Minibinder variants against a Flavobacterium DUF2807 protein

The target was a DUF2807 domain-containing protein from Flavobacterium.

Target sequence: MKNIVKSITTIAAALAFLTTSSCVQFNDNEIVGSGNVKTETRKINGPFDSVKSERGLDVVIVQSDEVSVVIEADDNLLPKIETKLDGKTLVITTEFNSYSNVSSKKITVKMPTIKGLEAESGSTMTSEGNLRSEKLELTSSSGSNLKVSVEADKLTADSSSGSGIEVSGKALNFSTSSSSGSHVTAGDLLANEIAADASSGSSILVHPILKLSGEASSGGSVKYNNEPKSFTKDESSGGSVSKE

Starting minibinder: MSLEDRLAELSRTSKNRAIRFAFVGLLSIYHQFQNQIRERDDDDDDDDEETEEFNEEILEIAEELLALD

This is the structural model for those sequences.
């Protein structure tokens, strides 16, 4: 029985390794940067309260009563960066997924009301200053990174597929999940009540004040750097919920 | 209602968002002090007096925040 279990585990690990290696597709959309950076202001034909970054672009969010979208990029990349609305979400993307000698691929978004920020496909999204919102949803996936400072009544942060979210500030209610080797770093986010769920080798760090409900499974890790007044945990399949 | 419960309620219910998050900060400070008192090796009268003085300071700050709300 032990030898059979070891063989199954070895085969499953080998299959997972093979699928990850065989899933690499050739990306025929590489751009070589001109090295000549230009600046362009984009006109957005409608309101938005959420921003999504894609395809390795670097987005900076600034909360402001003025609405603007400014691109700083190599002059051969600049016209290829799309800034389009999908409902109330400003999607910032391009056809490229690989960059060589690109000096800048930065988009600065000023907006007054912020309800959702999403980073995908190796992109980076950061904030300048504190973002204030009643309800703010943060999402990061596919190797992307999201780093923000917030004051939110209700905050969610969901990270997956090797991505990361770093969040600081204050929240009343914080709900967060992490999976597939991703991480959420919120040790500097003071939050009254937290629900945290880490799975599939991922990790979460939180700072609860009144309540923590922590779940960890499949090698996931939830750590807290402050002892909450009320604490529950659910650990399974090698998951761990523990004080840092 | 305990002081901790009052601070938590004010962090949820104050009308001004900046004031609500000031109460989150104040609650965190209060909670850290309580944790420090609980973790001391001795239990003497100086701890009781220190706690009372601290609570009075917390209440003064809370009243100032409410006046701004």
């Amino acid at each position: 029985m032990k030898n059979i279990v070891k063989s199954i585990t070895t085969i499953a690990a080998a299959l997972a390794f093979l699928t990850t290696s065989s899933c690499v597709q050739f990306n025929d959309n590489e751009i070589v940067g001109s090295g000549n950076v230009k600046t362009e202001t984009r006109k957005i034909n409608g309101p938005f309260d959420s921003v999504k970054s894609e395809r390795g672009l670097d987005v900076v969010i600034v909360q402001s009563d003025e609405v603007s979208v400014v691109i700083e990029a190599d002059d051969n990349l600049l016209p290829k960066i799309e800034t389009k609305l999908d409902g109330k979400t400003l999607v910032i993307t391009t056809e490229f997924n690989s960059y060589s000698n690109v000096s800048s691929k930065k988009i600065t978004v000023k907006m007054p009301t912020i309800k959702g920020l999403e980073a995908e496909s190796g992109s980076t999204m950061t904030s300048e200053g504190n973002l204030r919102s009643e309800k703010l949803e943060l999402t990061s996936s596919s190797g992307s990174n999201l780093k923000v400072s917030v004051e939110a009544d209700k905050l969610t942060a969901d990270s997956s597929s090797g991505s990361g979210i770093e969040v600081s500030g204050k929240a009343l209610n914080f709900s967060t999940s992490s999976s597939s080797g991703s991480h959420v770093t919120a040790g500097d986010l003071l939050a009254n009540e937290i629900a945290a769920d880490a799975s599939s080798g991922s990790s979460i760090l939180v700072h609860p004040i009144l309540k923590l409900s922590g779940e960890a499974s499949s090698g996931g890790s939830v750590k807290y750097n402050n002892e909450p007044k009320s604490f529950t945990k659910d650990e399974s399949s090698g998951g761990s919920v523990s004080k840092e | 209602m305990s002081l901790e419960d009052r601070l938590a309620e004010l962090s949820r219910t104050s009308k001004n968002r900046a004031i609500r998050f000031a109460f989150v900060g104040l609650l965190s400070i209060y909670h850290q002090f309580q944790n420090q008192i609980r973790e001391r090796d001795d239990d003497d009268d100086d701890d009781d007096e220190e706690t009372e003085e601290f609570n009075e300071e917390i209440l003064e700050i809370a009243e100032e925040l409410l006046a701004l709300d």

All structures and changes in binding described here came from calculation, not from experiment.

1. Phe21Trp/Leu27Met changed two residues on the binder's second helix. Phe21 lay against target residues Glu151 to Asp153 and Lys170 to Leu172, and Leu27 against the target's Ile209 and Leu210. Predicted binding was weaker than for the starting design, which remained the current lead. No reliable pose emerged; the larger indole may have fitted poorly, but either swap could have been responsible.

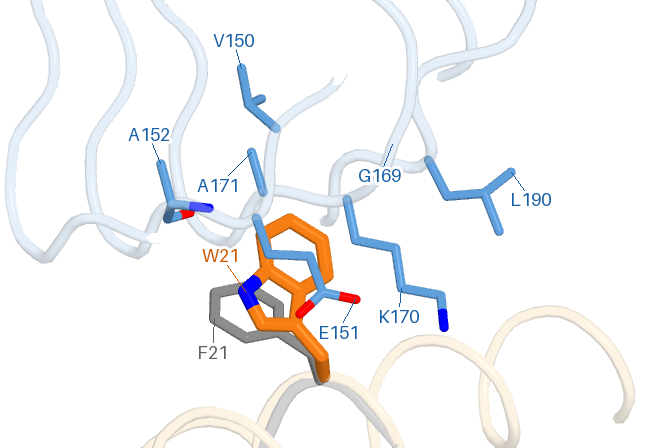
Phe21Trp laid onto the earlier pose near target Glu151, Ala152 and Lys170, with the old side chain gray, the new one orange and target residues blue. In every panel, a dashed line is a polar contact in that particular model; a bond that most other predictions lack is treated as absent in the text.

2. Arg17His/Ser28Leu also fell on helix 2, where Arg17 only brushed the target's Arg132, Ser133 and Glu134, and Ser28 rested on target Ile209. The calculation disfavored the pair. The variant could not be docked with confidence, so there were no contacts to explain the loss.

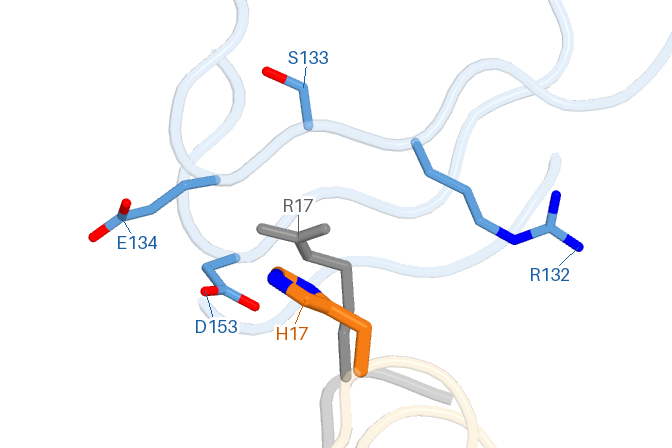
Arg17His superposed on the earlier pose, with target Arg132, Ser133, Glu134 and Asp153.

3. In Arg12Ile/Val24Ile, the first swap removed a helix 1 arginine that grazed target Leu172, and the second enlarged a helix 2 valine seated on target Lys170 and Leu190. Predicted affinity was lower. The binding mode was uncertain, and the cause could not be assigned to either isoleucine.

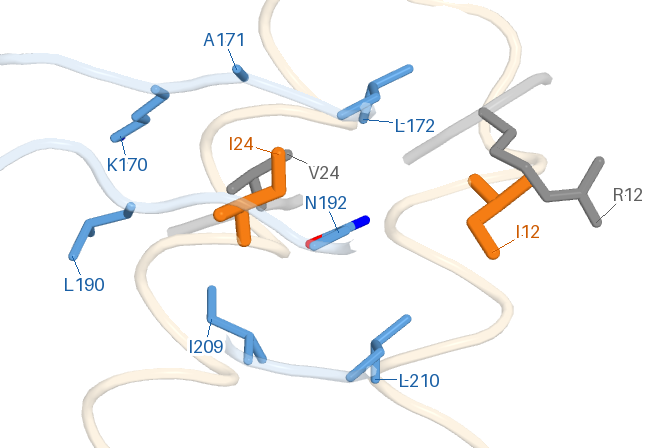
Val24Ile and Arg12Ile with target Lys170, Leu172, Leu190 and Asn192.

4. Arg17His/Ser28Asp returned to the arginine at the edge of target Arg132 to Glu134 and the serine on target Ile209. Predicted binding was much stronger, and this variant became the current lead. His17 packed against target Arg132, while Asp28 touched target Leu190, His207 and Ile209 and hydrogen-bonded to His207. Variant 2 also carried His17, so the gap between the two came from aspartate versus leucine at 28. A short hydrogen-bond acceptor probably suited the target's imidazole better than a hydrocarbon did.

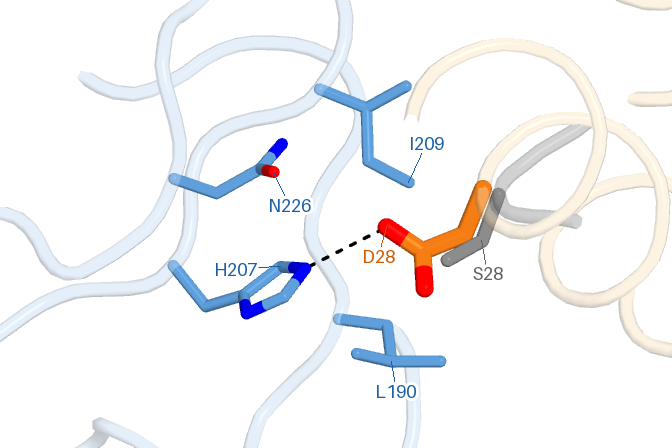
Ser28Asp with target Leu190, His207, Ile209 and Asn226.

5. Arg20Glu/Asp28Glu reversed the charge of a helix 2 arginine salt-bridged to target Asp153 and lengthened the aspartate bonded to target His207. The combination was predicted to be strongly deleterious. No dependable pose was found. Glu20 would have faced another carboxylate, making repulsion a likely cause, although Glu28 may have contributed.

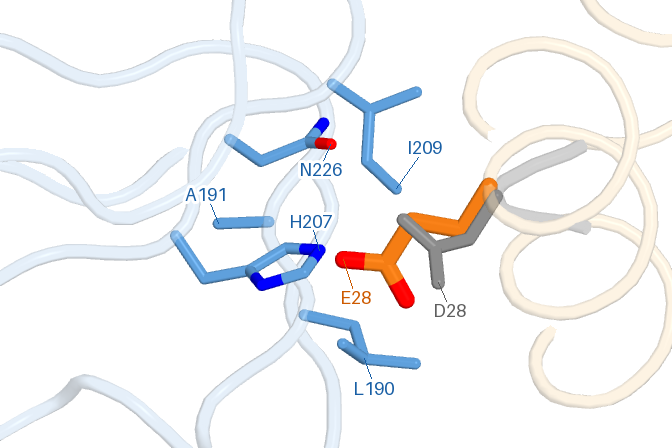
Asp28Glu laid onto the earlier pose, with target Leu190, His207 and Ile209.

6. Phe21Met/Asp45Pro replaced the ring lying across the target's 151–153 and 170–172 segments, along with a helix 3 aspartate that had no steady target contact. Predicted affinity was far higher, and both swaps were carried into the current lead. Met21 kept the ring's partners except Ala171, and Pro45 stayed clear of the target. A flexible, unbranched chain may have followed this surface better than a rigid ring, but an indirect effect of the proline could not be excluded.

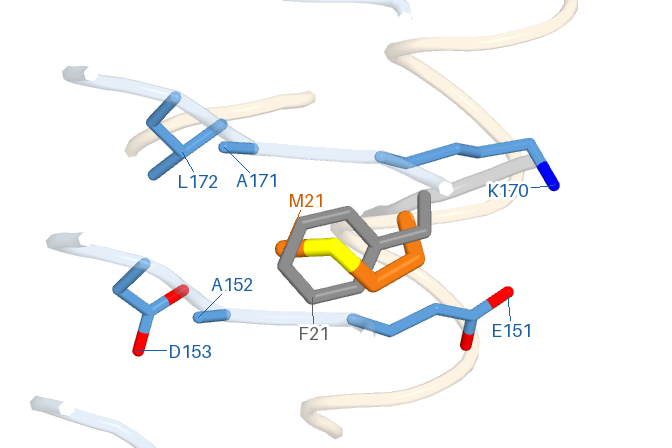
Phe21Met with target Glu151, Ala152, Asp153, Lys170, Ala171 and Leu172.

7. Gln32Arg/Asp48Ala involved a helix 2 glutamine that skimmed target His207 and Asn226, and a helix 3 aspartate without lasting target contacts. The swaps were predicted to be about neutral and were not kept. Arg32 remained just as peripheral and Ala48 found no partner, consistent with neither position doing much at the interface.

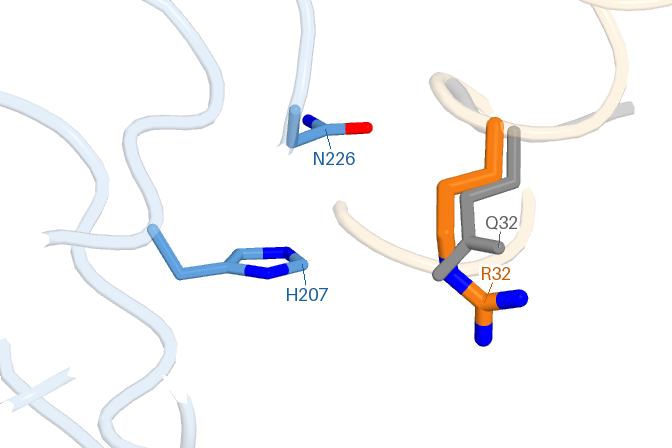
Gln32Arg with target His207 and Asn226.

8. Arg20Tyr/Met21Leu altered both the arginine paired with target Asp153 and the methionine spanning target Glu151 to Asp153, Lys170 and Leu172. The calculation heavily disfavored this variant. Its pose was unreliable, but tyrosine could not have supplied the salt bridge, and branched leucine may have lacked methionine's reach.

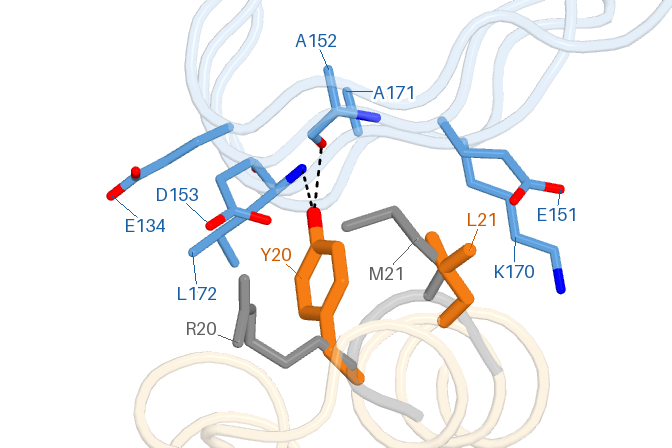
Met21Leu and Arg20Tyr with target Glu151, Asp153, Lys170 and Leu172.

9. Met21Arg/Val24Leu changed two residues that shared target Lys170, with the valine also touching target Leu190. Predicted binding was much weaker. The complex could not be modelled confidently. A positive charge beside Lys170 may have been unwelcome despite the nearby acids, or leucine may have been the wrong shape for the valine's site.

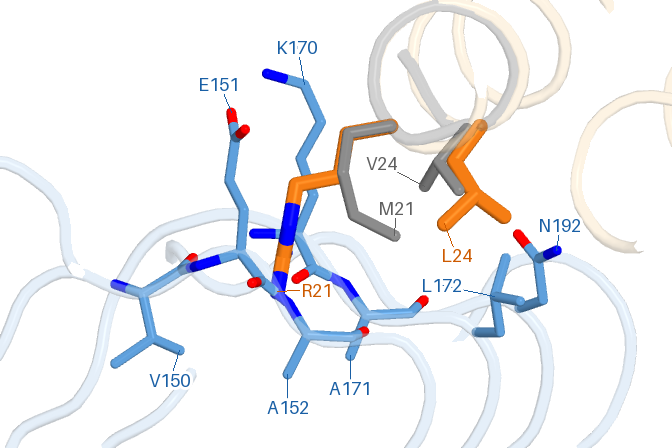
Met21Arg and Val24Leu superposed on the earlier pose, with target Glu151, Lys170 and Leu172.

10. Val24Ile/Gly25Asp modified the valine on target Lys170 and Leu190 and the adjacent glycine, which scarcely reached either. Predicted affinity was essentially unchanged, and the current lead stood. Ile24 added contacts with target Ala171 and Leu172, and Asp25 formed a salt bridge with Lys170, but binder Met21 lost Leu172. The gains and the loss may have cancelled. Isoleucine could evidently be accommodated here, suggesting that Arg12Ile or the different background had been the trouble in variant 3.

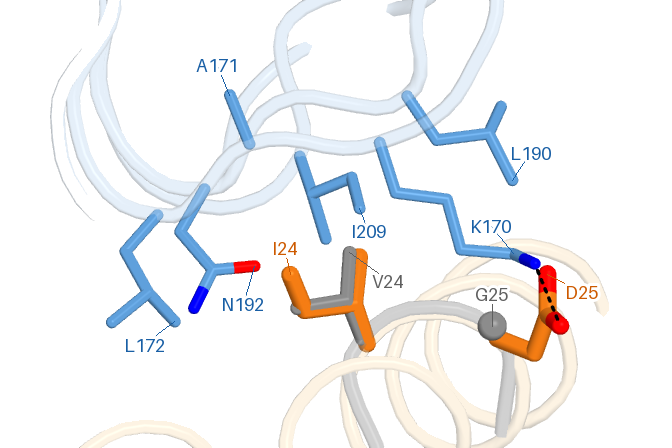
Val24Ile and Gly25Asp with target Lys170, Ala171, Leu172 and Leu190.

11. Arg20Ile/Met21Trp took away the salt bridge to target Asp153 and enlarged the residue lying between the target's Glu151 and Leu172. The calculation predicted a strongly deleterious effect. No trustworthy pose resulted, as with the earlier Arg20 replacements and the earlier Trp21, so both the missing charge and the added bulk were plausible causes.

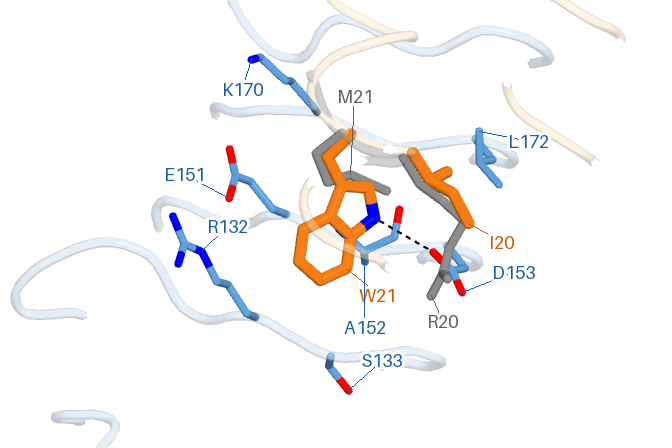
Met21Trp and Arg20Ile with target Glu151, Asp153, Lys170 and Leu172.

12. Ala18Leu/Met21Tyr paired a swap at a helix 2 alanine, just within reach of target Arg132, with another at the methionine bridging the target's 151–153 and 170–172 segments. Predicted affinity was far lower. Leu18 packed on Arg132 and Tyr21 hydrogen-bonded to target Asp153, including its backbone, but the tyrosine left Lys170 and Leu172. Binder His17 gave up target Arg132 and the Ser133 backbone for a bond to Glu134, and binder Glu4 lost target Leu210. The larger side chains apparently bought new contacts by disturbing existing ones.

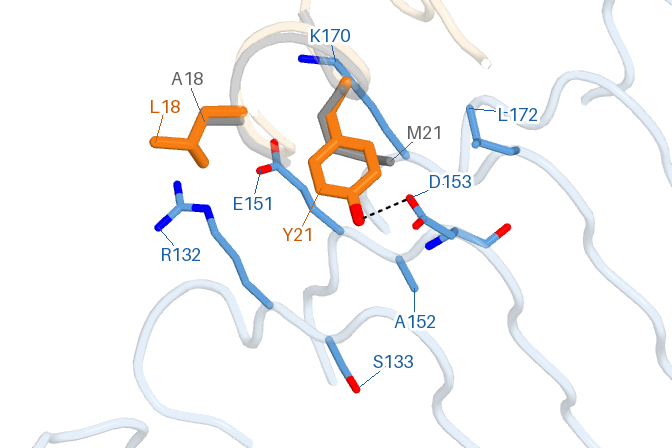
Met21Tyr and Ala18Leu with target Arg132, Glu151, Asp153 and Lys170.

13. Met21Phe/Asp28Glu restored the original ring in place of the methionine on target Ala152 and its neighbors, and extended the aspartate on target Leu190, His207 and Ile209. This variant was strongly disfavored by the calculation. Phe21 regained target Ala171, Glu28 kept the His207 bond but lost Ile209, and binder Gln32 picked up a hydrogen bond to target Asn226. The result fitted a preference for methionine at 21, though the longer acid may also have been costly.

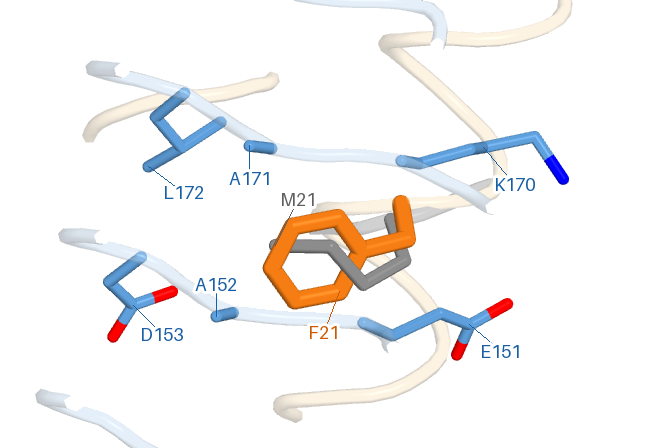
Met21Phe with target Glu151, Ala152, Asp153, Lys170, Ala171 and Leu172.

14. Glu4Tyr/Met21Phe combined the same reversion with replacement of a helix 1 glutamate that packed on target Leu210 and formed a salt bridge with target Lys229. Binding was predicted to be much weaker. Tyr4 touched both residues without the charge pair, and Phe21 again reached target Ala171. Binder Ala8 gained target Leu210, while His17 lost its bond to the target's Ser133 backbone. Phe21 was common to this loss and the previous one, which implicated the ring without isolating it.

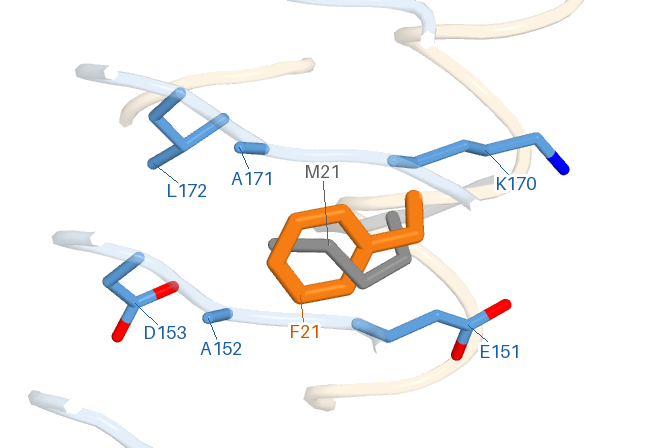
Met21Phe with target Glu151 to Asp153 and Lys170 to Leu172.

15. Glu4Leu/His31Arg changed that glutamate on target Leu210 and Lys229, plus a helix 2 histidine that packed on target Ile209 and hydrogen-bonded to the backbone of Ile209 and Glu227. The pair was predicted to be beneficial and joined the current lead. Leu4 packed on Leu210 and Lys229, so the salt bridge was dispensable in this combination. Arg31 lay against Ile209 and Lys229 and bonded to the backbone of target Glu227 and Pro228. Its long chain and guanidinium probably suited the carbonyls of this loop, though the two swaps' contributions were not separated.

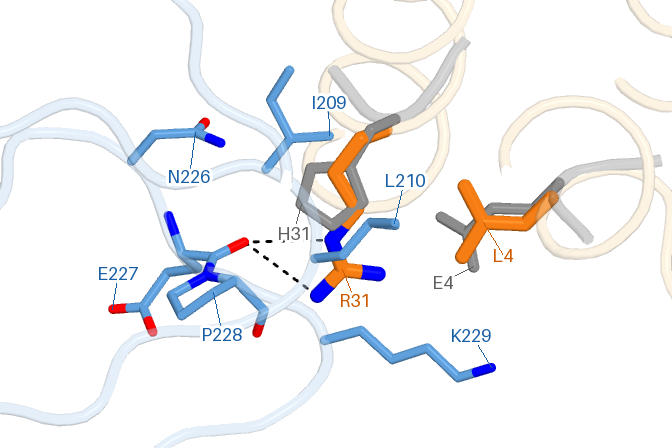
His31Arg and Glu4Leu with target Ile209, Leu210, Glu227, Pro228 and Lys229.

16. Ala18Gly/Val24Asn trimmed the alanine on the fringe of target Arg132 and made the residue on target Lys170 and Leu190 polar. Predicted affinity fell sharply. With no convincing pose, the reasons were conjectural: glycine tends to loosen a helix, and an amide would be a poor partner for Leu190.

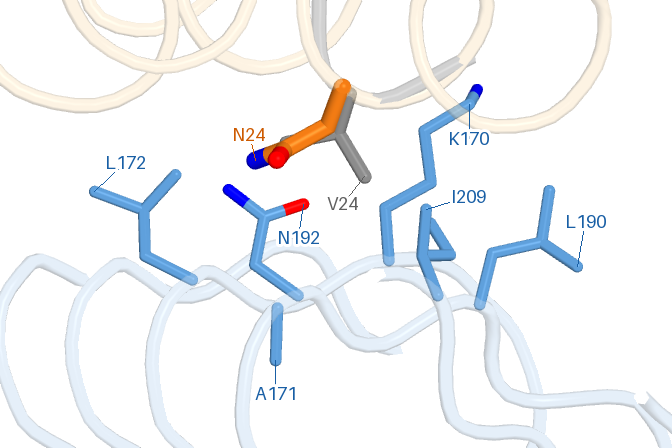
Val24Asn laid onto the earlier pose, with target Lys170, Leu172 and Leu190.

17. Arg12Met/Arg31Pro replaced one arginine that marginally touched target Leu172 and another that engaged target Ile209 and the 227–229 loop. Far weaker binding was predicted. Neither new residue held a steady target contact. Binder Ser11 also lost its bond to target Asn192, Met21 lost target Asp153, and Leu27 lost target Ile209. Proline could not replace the arginine's hydrogen bonds and may have distorted helix 2, although a cost from losing Arg12 remained possible, as in variant 3.

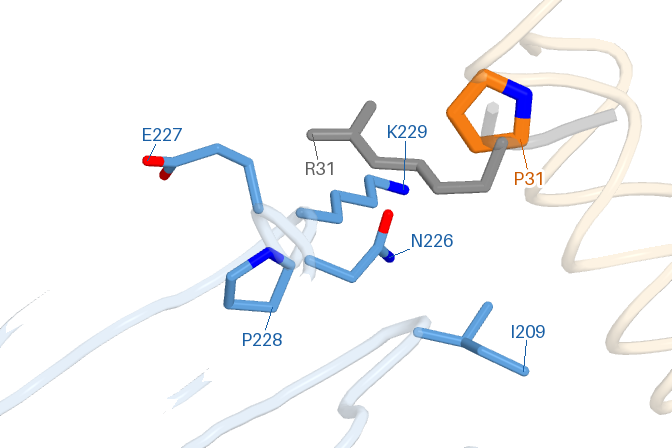
Arg31Pro with target Ile209, Glu227, Pro228 and Lys229.

18. Met1Pro/Gly25Arg changed the binder's first residue, which had no stable target contact, and the glycine just touching target Lys170. The calculation showed little preference, and neither swap was retained. Pro1 stayed off the target, while Arg25 packed on Lys170 and binder Met21 lost target Asp153. Since both an acid and a base at 25 had appeared in neutral variants, charge there seemed to matter little.

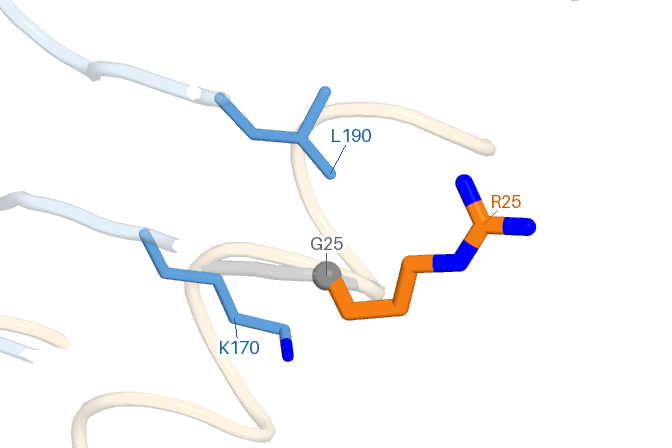
Gly25Arg with target Lys170 and Leu190.

The best design overall was variant 15, carrying Glu4Leu/Arg17His/Phe21Met/Ser28Asp/His31Arg/Asp45Pro. Its interface was modelled with confidence, and its predicted affinity was far higher than that of the starting design.

Final sequence: MSLLDRLAELSRTSKNHAIRMAFVGLLDIYRQFQNQIRERDDDDPDDDEETEEFNEEILEIAEELLALD

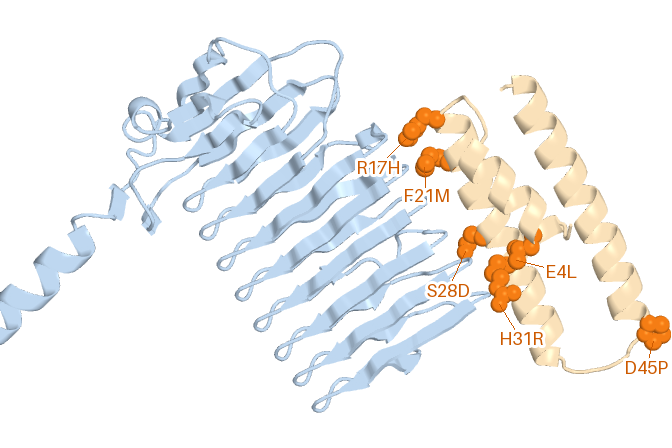
The final complex, with the target pale blue, the binder pale orange and side chains that differ from the start as orange spheres.

The predictions favored an interface carried mainly by the binder's second helix. At one end, His17 packed on target Arg132 and Glu151 and bonded to the backbone of Ser133 and Glu151, while a positive Arg20 paired with target Asp153. The middle was best served by modest hydrophobic side chains: flexible Met21 across the target's 151–153 and 170–172 segments, valine or possibly isoleucine at 24 on Lys170 and Leu190, and Leu27 on Ile209 and Leu210. Farther along, the preferred residues were a short acid at 28 for target His207 and arginine at 31 for the backbone of the 227–229 loop, which binder Asn35 also bonded. Helix 1 added Leu4 on target Leu210 and Lys229, Asp5 paired with Lys229, and Ser11 bonded to target Asn192.

The calculation disfavored variants that removed Arg20 or Arg12, put an aromatic, leucine or arginine at 21, leucine or asparagine at 24, or leucine or glutamate at 28, or placed glycine or leucine at 18 or proline at 31. These swaps all came in pairs, so most of the individual preferences remained inferences. Extra contacts alone did not ensure stronger predicted binding, particularly when established ones were lost in exchange.